The starting design was a nanobody bound to a chalcone isomerase domain-containing protein from an unclassified member of the Xanthomonadaceae. All structures and outcomes here are computed predictions, untested by experiment.

Target sequence: MKNRITSITLTALLAVSANCHAQAQQIPTSQRQANAQLALSFDGKRYLHRYSKNGQHEFTPAGQEDLQRWQEMMTLVVNQDFDTEKTRRWAEAMAAGYKERGMLIQADQPPGGEYRMLGVLGAPGVIEVNFVRVMPYGSAAMAVMVQRRFYGEDGRQMADWVRDNTPRISGLLVDWQPPSQSAVAALPESP

Starting nanobody sequence: QVQLVESGGGLVQAGGSLRLSCAASGSIGALNTMGWYRQAPGKQRELVAAINVLDEIEYADSVKGRFTISRDNAKNTVYLQMNSLKPGDTAVYYCNLRVKTYYSKTNYWGQGTQVTVSS

Predicted starting complex, target first:
């Protein structure tokens, strides 16, 4: 467990999720079975659903089904009943966690109650780059995370990638549109 | 085990230049910051310059414009070019490596190299 880095580390930084509901609205089981399972589109790739639990939803492209060894992920974290103050504290705790446990490269607070950051976390044999956008999501708040992993002991590949791709990825994330709450609520819970 | 090997110190006249080098050996982790601190007699050790794996740089105000830090990630080596040296730059210069993982923070220090700037 200690040698594994997952998107769970961002969630574990801090959530005020103790009062969080798993979903704001329940969708009947038959309706969930009939709907096509949500997939995300980003940067010309389709991200397929792999895992959901306690408001955290993980998606990877085809061929990256192993959640212990992936290169590209999108994670959605939905916290129910998050007002403006709870959302701010959540985003600030994430930024503080990146600063404390890794590197906080960028942080921005545009109008509209959004928070954006670029953070990097490391462990033996792996480094993870995280582009994060925290936003209002109805009565909830959503964090969308575009994540890239680099395996090995050398940070050069990660550093080159970050320099080459940060403006493009950040720009795409700003324009990304979240799925509907009902589409997210229909995702199957993982065991 | 990480070891830091410093070189390049010495005696120089005011207005002169020196270039310090520090090579890190062993596995230093992918998320690291290398840099230089200095300590003059009777003073606390202070940051001079630091550079992380993404080439983000911090300088002490007293050296901005005169000192330049750089790194060679392939060799895990950090350099400090010190120009327009002043007697106040006289100190022992220590190489520093900081490694962060999600679980731990570790600092490694070199043994120090003397820089002496004469009037």
């Amino acid at each position: 467990m200690k040698n594994r880095i997952t998107s769970i580390t961002l969630t574990a930084l801090l959530a005020v999720s103790a009062n969080c509901h798993a979903q704001a609205q329940q969708i009947p089981t038959s309706q969930r079975q009939a709907n096509a399972q949500l997939a995300l589109s980003f940067d010309g790739k389709r991200y397929l659903h792999r895992y959901s639990k306690n408001g955290q939803h993980e998606f990877t492209p085809a061929g990256q089904e192993d959640l212990q060894r992936w290169q590209e992920m999108m994670t959605l974290v939905v916290n129910q009943d998050f007002d403006t103050e709870k959302t701010r504290r959540w985003a600030e705790a994430m930024a503080a966690g990146y600063k404390e446990r890794g590197m906080l490269i960028q942080a921005d607070q545009p109008p509209g109650g959004e928070y954006r950051m670029l953070g990097v976390l490391g462990a033996p044999g792996v480094i993870e780059v995280n582009f994060v956008r925290v936003m209002p999501y109805g009565s909830a708040a959503m964090a969308v995370m575009v994540q890239r992993r680099f395996y090995g002991e050398d940070g050069r590949q990660m550093a080159d990638w970050v320099r080459d791709n940060t403006p493009r990825i950040s720009g795409l994330l700003v324009d990304w549109q979240p799925p509907s709450q009902s589409a997210v609520a229909a995702l199957p819970e993982s065991p | 085990q990480v070891q830091l090997v410093e070189s390049g110190g010495g005696l120089v006249q005011a207005g002169g230049s020196l270039r310090l080098s520090c090579a890190a050996s062993g596995s230093i982790g992918a998320l690291n910051t290398m840099g230089w601190y200095r300590q003059a007699p009777g003073k606390q050790r202070e940051l001079v310059a630091a550079i992380n794996v993404l080439d983000e740089i911090e300088y002490a105000d007293s050296v901005k414009g005169r000192f330049t830090i750089s790194r060679d990630n392939a060799k895990n080596t950090v350099y400090l070019q010190m120009n327009s040296l002043k007697p106040g730059d006289t100190a022992v210069y220590y190489c520093n490596l900081r490694v962060k993982t999600y679980y731990s923070k570790t600092n490694y220090w070199g043994q120090g190299t003397q820089v002496t700037v004469s009037s």

Residues are numbered sequentially along each chain, not by an antibody scheme. In CDR1, Leu31 lay on target strands around Met103, Val120 and Leu121. In CDR2, Leu54 touched the target's Ile105 and helical Met158, Ala159 and Val162. In CDR3, Lys100 and Tyr102 hydrogen-bonded to the target's backbone, and Lys105 formed a salt bridge with target Glu100. Each design was made from the best so far, called the reference, and compared with it.

The CDR2 mutation E56M was predicted to bind better and became the reference. Both glutamate and methionine rested against the target's Ile105. Methionine probably suited this nonpolar neighbour because it offered a flexible hydrophobic chain with no charge to strip of water.

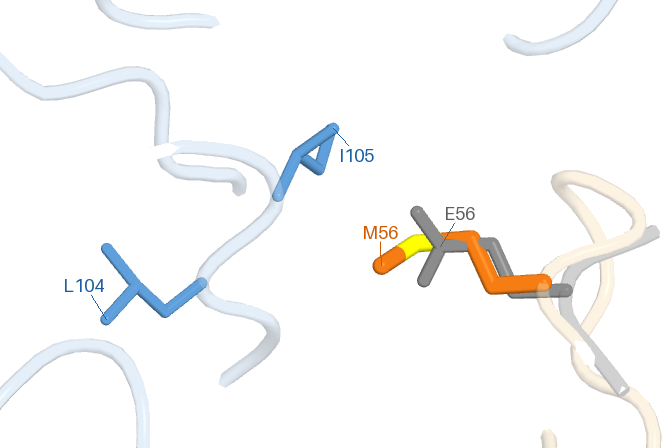
E56M beside target Leu104 and Ile105, with the old side chain gray, the new one orange and target residues blue. Dashes in these pictures mark polar contacts in a single prediction; the description keeps to bonds found in a majority of the models.

With N32S in CDR1 and Y102S in CDR3, predicted affinity fell sharply. Position 32 only grazed the target's Met103 either way. Tyr102 had packed against target Leu13, Leu14, Arg101 and Leu121 and made several hydrogen bonds, whereas serine kept only the backbone bond to Gly122. Losing the ring was a plausible cause, though it was not tested alone.

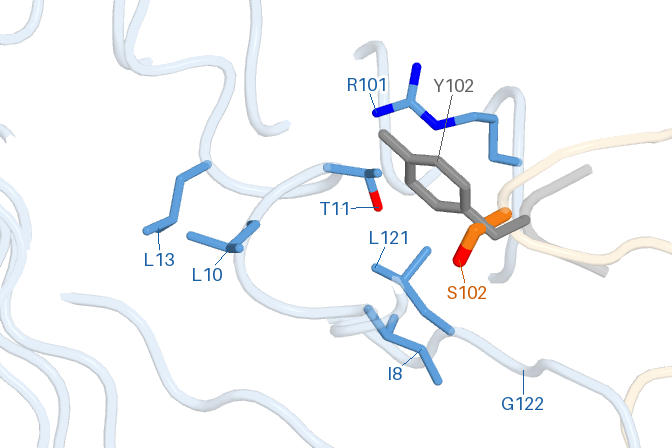
Y102S near target Leu13, Arg101, Leu121 and Gly122.

The CDR1 pair L31D and N32P was expected to be a weaker binder. Aspartate gave up leucine's contacts with the target's Met103, Val120 and Leu121 and touched Ile127 instead, while Pro32 made no lasting contact. A charge may have been costly on this hydrophobic patch, and proline may also have strained the loop.

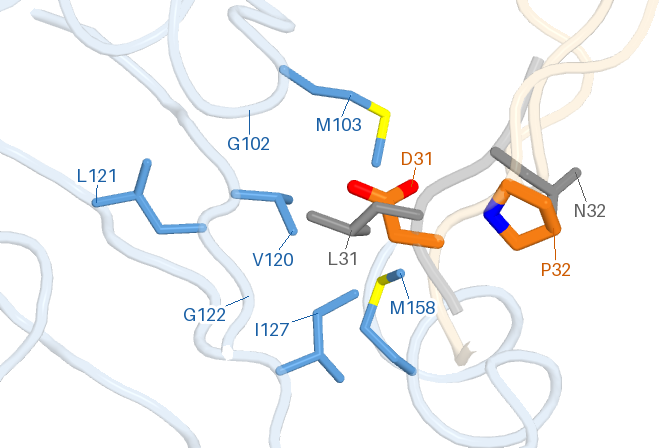
L31D and N32P near target Met103, Val120, Leu121 and Ile127.

A design with A30R in CDR1 and Y102W was predicted to bind much more weakly. Arg30 reached beyond the target's Ile127 to Gly125, Glu153 and Asp154, and hydrogen-bonded to the Gly152 backbone. Trp102 still touched target Leu13 but lost tyrosine's packing on Leu14, Arg101 and Leu121. Bringing arginine near acidic residues was not enough to rescue the pair.

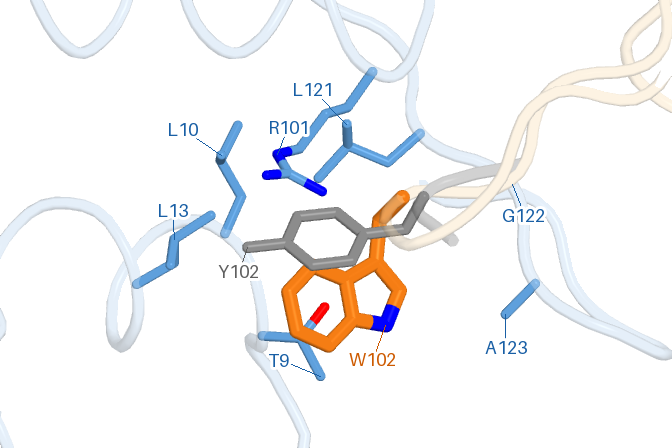
Y102W near target Leu13, Arg101, Leu121 and Gly122.

T101S, in CDR3, left predicted affinity about the same, and the reference stayed. Threonine and serine both merely brushed the target's Arg101, Gly122 and Ala123, so threonine's methyl group apparently contributed little.

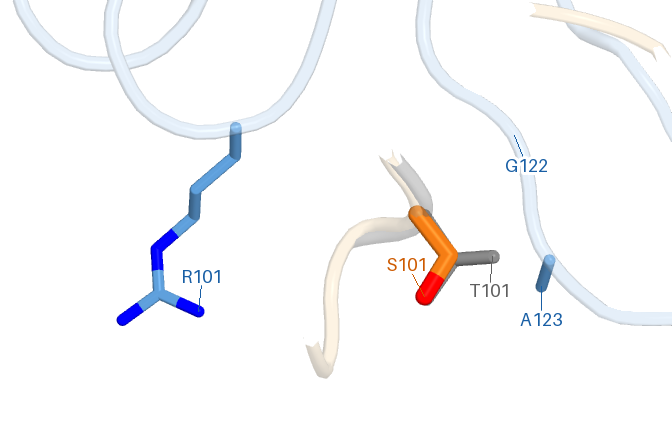
T101S beside target Arg101, Gly122 and Ala123.

Combining A30P with Y103G in CDR3 gave a design predicted to bind far worse. Pro30 kept alanine's contact with the target's Ile127 and added Glu153. Gly103 lost tyrosine's light contacts, and neighbouring Tyr102 lost its backbone hydrogen bond to target Arg101. Proline restricts a backbone and glycine loosens it, so either might have disturbed its loop.

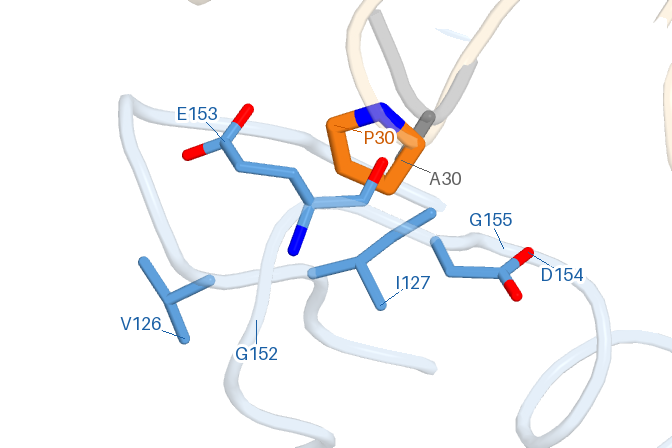
A30P near target Ile127 and Glu153.

Predicted affinity rose with L54F and T101Y, and this design became the reference, retaining E56M. Phe54 kept leucine's contacts with the target's Ile105, Met158, Ala159 and Val162 and added Met103 and Val120, so the ring seemed to fill more of the hydrophobic space between strands and helix. Tyr101 packed on target Gly122, Ala123 and Pro124, where threonine had made little contact. Either mutation could have contributed.

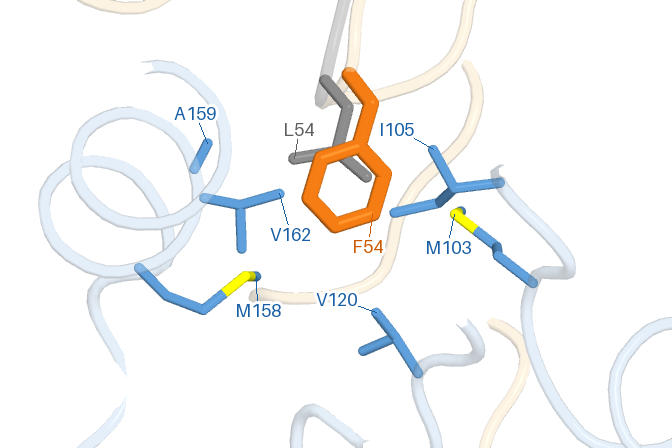
L54F among target Met103, Ile105, Val120, Met158, Ala159 and Val162.

The CDR3 mutations K100L and Y102L together were predicted to bind worse. Leu100 still packed on the target's Arg101 and Gly102 but could not make lysine's hydrogen bonds to the backbone of Lys99 and Gly102. Leu102 retained much of tyrosine's packing but lost target Leu10 and the backbone bond to Arg101. Hydrophobic contact apparently did not replace these polar links.

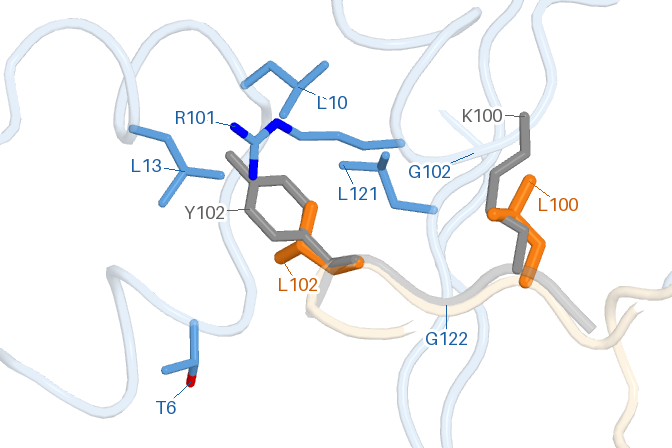
K100L and Y102L near target Leu13, Arg101, Gly102 and Leu121.

A30P with Y102W was expected to be a much weaker binder. Pro30 again added the target's Glu153, and Trp102 reproduced tyrosine's contacts. Lys100 lost its packing on target Arg101, but other contacts appeared nearby, so the contacts did not explain the size of the fall.

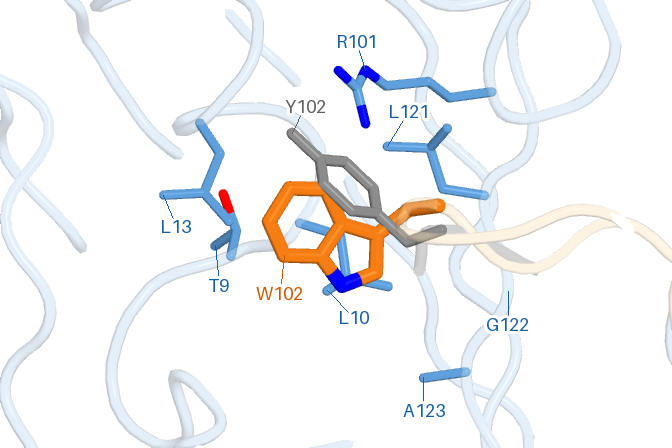
Y102W near target Leu10, Leu13, Arg101 and Leu121.

A30S and Y101P brought a steep fall in predicted affinity. Ser30 gained hydrogen bonds to the target backbone at Glu153 and Gly155. Pro101, however, touched only target Arg101, while Tyr102 shifted from Leu13 toward Gly122, Ala123 and Pro124 and lost its backbone bond to Arg101. Proline may have reshaped CDR3 at a cost the new bonds could not repay.

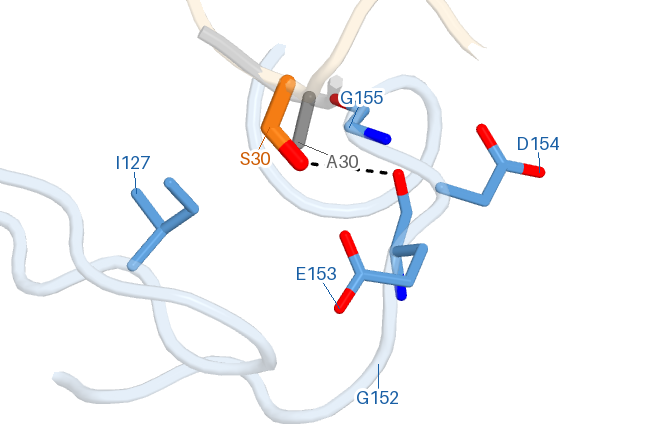
A30S near target Ile127, Glu153 and Gly155.

L31Y with Y103D was predicted to bind about as well as the reference and was not kept. Tyr31 held on to the target's Met103 and Val120, traded Leu121 for Gly122 and Ile127, and hydrogen-bonded to the Gly122 backbone. Asp103, like the tyrosine before it, was only marginally in contact. Both mutations may have been tolerated, or their effects may have cancelled.

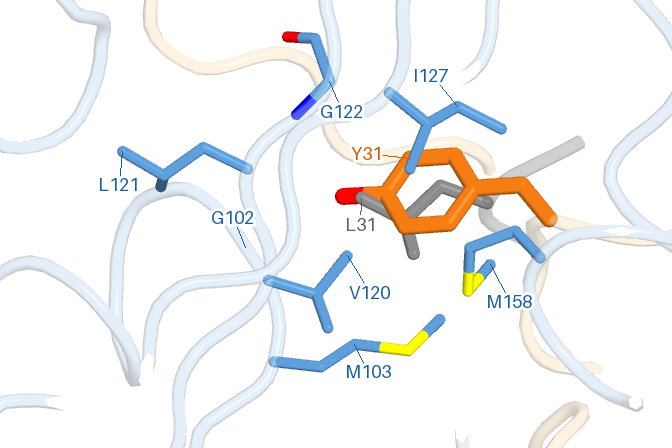
L31Y near target Met103, Val120, Gly122 and Ile127.

The design carrying L31R and F54V was predicted to bind far more weakly. It could not be placed reliably on the target, so its contacts were unknown. Leu31 and Phe54 had both covered the target's Met103 and Val120, and introducing a charge at one position while shrinking the other plausibly undermined that shared hydrophobic patch.

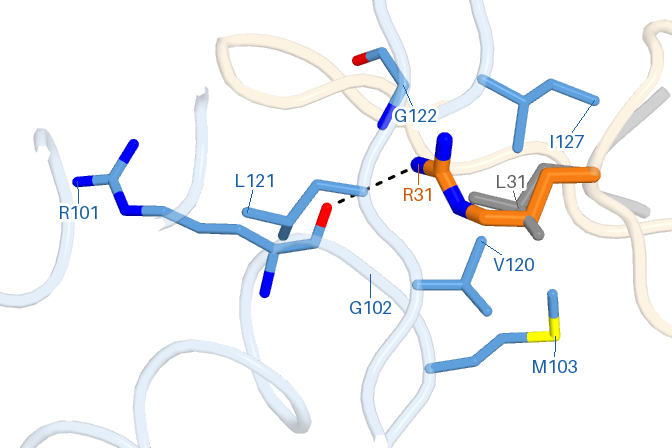
L31R with target Met103, Val120 and Leu121.

Predicted affinity hardly changed with Y101T and N107D, both in CDR3, and the reference stood. Restoring threonine gave up the ring's packing on the target's Gly122, Ala123 and Pro124, while position 107 had no persistent contact in either form. This suggested that the tyrosine at 101 was dispensable.

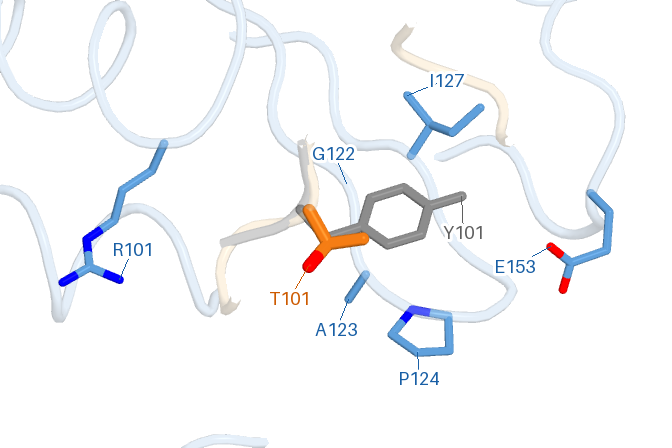
Y101T beside target Gly122, Ala123 and Pro124.

L31M plus K100H was expected to be a far weaker binder. Met31 stayed on the target's Met103 and Val120, exchanging Leu121 for Gly102 and Ile127. His100 packed on target Met103 but lost lysine's backbone hydrogen bonds to Lys99 and Gly102. As with leucine, the shorter side chain may have lacked the reach and charge to serve those backbone groups, though Met31 could have shared the blame.

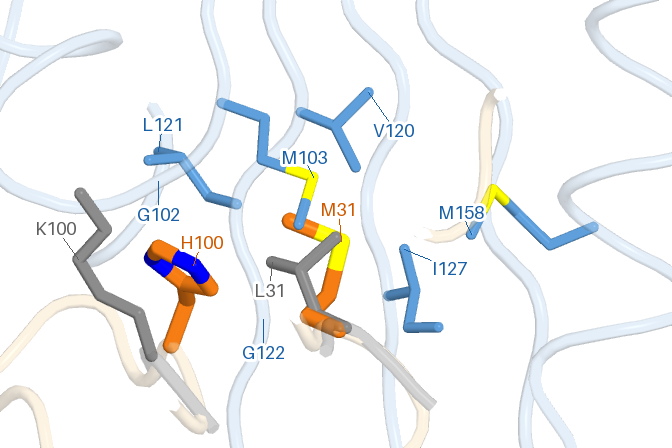
L31M and K100H near target Gly102, Met103, Val120 and Ile127.

Pairing T33W in CDR1 with Y102W made predicted affinity fall a long way. Trp33 packed on the target's Met103, which threonine had only skimmed. Trp102 lost target Leu10, Leu13 and Leu121, along with the backbone bond to Arg101. Every design containing Trp102 had fared badly, hinting at a poor fit for the larger ring, but each had carried another mutation.

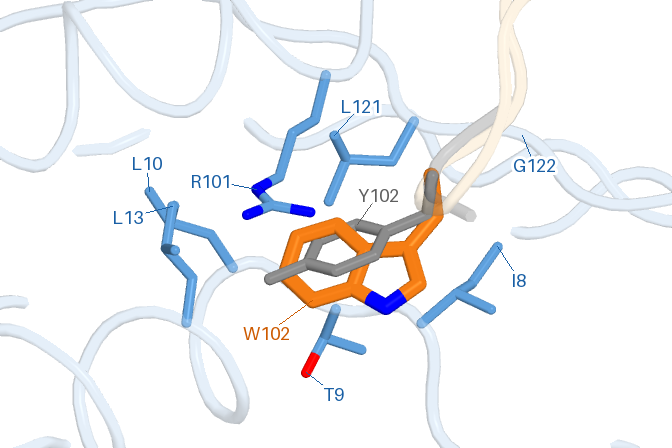
Y102W near target Leu10, Leu13, Arg101 and Leu121.

L31F alone was predicted to bind worse. Phenylalanine kept all of leucine's partners and added the target's Gly102, Gly122 and Ile127, while neighbouring Ala30 moved from target Ile127 to Gly155. Touching more residues did not ensure a better fit. The ring may have crowded the site without the compensating hydrogen bond that Tyr31 had made.

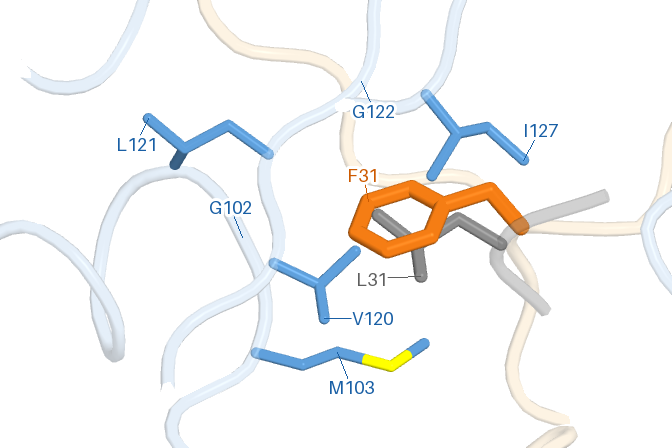
L31F among target Met103, Val120, Leu121, Gly122 and Ile127.

V53I in CDR2 with Y101T was predicted to bind more tightly and became the reference. Ile53 packed on the target's Gly155 and Ala159, which valine had scarcely reached, while Thr101 returned to light contact. Framework Ala74 gained a backbone hydrogen bond to target Arg156, and Tyr103 met Pro124. Isoleucine's extra carbon may have improved the fit against the helix, although V53I was not tested alone.

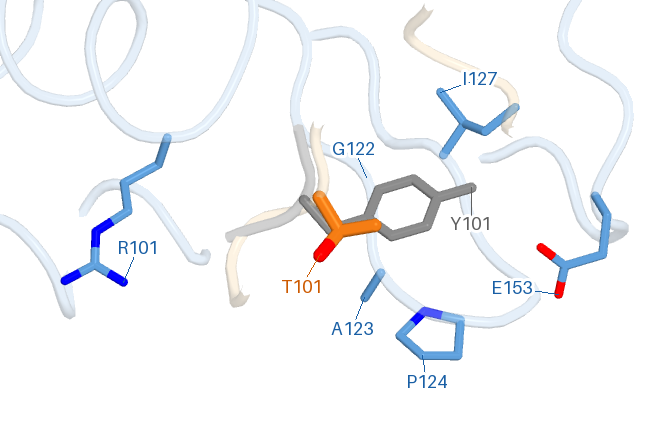
Y101T beside target Arg101, Gly122, Ala123 and Pro124.

With S27G in CDR1 and F54Y, the design was predicted to bind much worse. Gly27 lost only a faint contact with the target's Glu153. Tyr54 kept just Ile105 and Val162 of phenylalanine's target partners, and Ala74 lost its bond to target Arg156. The hydroxyl may have been hard to bury in this nonpolar space, though glycine could also have loosened CDR1.

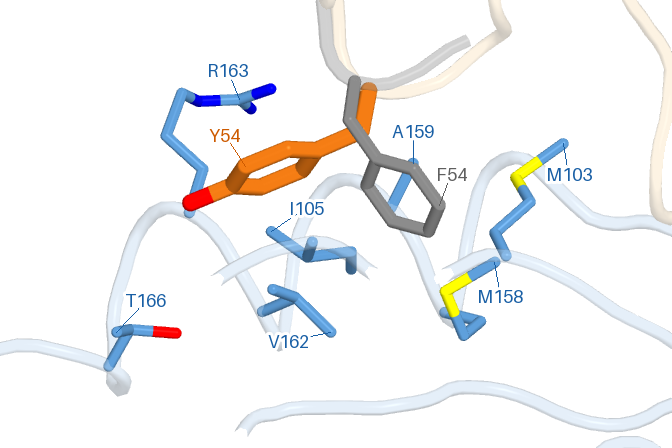
F54Y near target Met103, Ile105, Met158, Ala159 and Val162.

The best design overall therefore carried V53I, L54F and E56M, all in CDR2, with position 101 back at threonine. It was predicted to bind far better than the starting design, and its interface was modelled with confidence.

Final nanobody sequence: QVQLVESGGGLVQAGGSLRLSCAASGSIGALNTMGWYRQAPGKQRELVAAINIFDMIEYADSVKGRFTISRDNAKNTVYLQMNSLKPGDTAVYYCNLRVKTYYSKTNYWGQGTQVTVSS

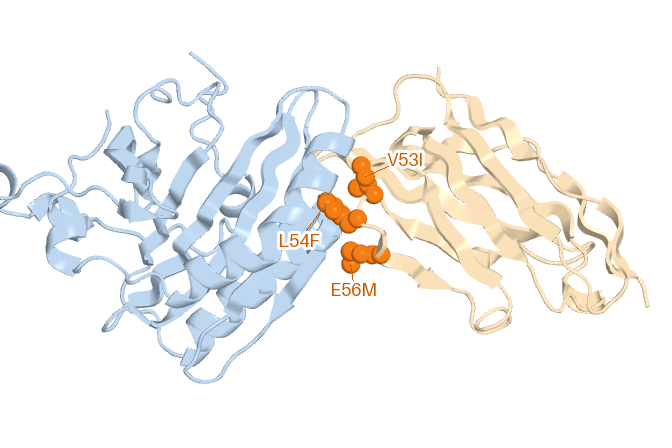
The whole final complex, with the target pale blue, the binder pale orange and side chains that differ from the start as orange spheres.

For this target, the predictions favored hydrophobic side chains on the strands and the adjoining helix: phenylalanine at binder position 54 between target Met103, Ile105, Val120 and Met158, isoleucine at 53 against Gly155 and Ala159, methionine at 56 on Ile105, and leucine at 31 on Met103, Val120 and Leu121. In CDR3, they favored keeping Lys100 for its hydrogen bonds to the target backbone, and Tyr102 for its packing and backbone bonds at target Arg101 and Gly122. Lys105 retained its salt bridge with target Glu100 but was never varied, and position 101 accepted serine, threonine or tyrosine.

The predictions disfavored a charge or phenylalanine at binder position 31, valine or tyrosine at 54, the replacements tried for Lys100 and Tyr102, and new prolines or glycines in the binding loops. Most of these warnings came from paired mutations, so they are less certain for any one residue.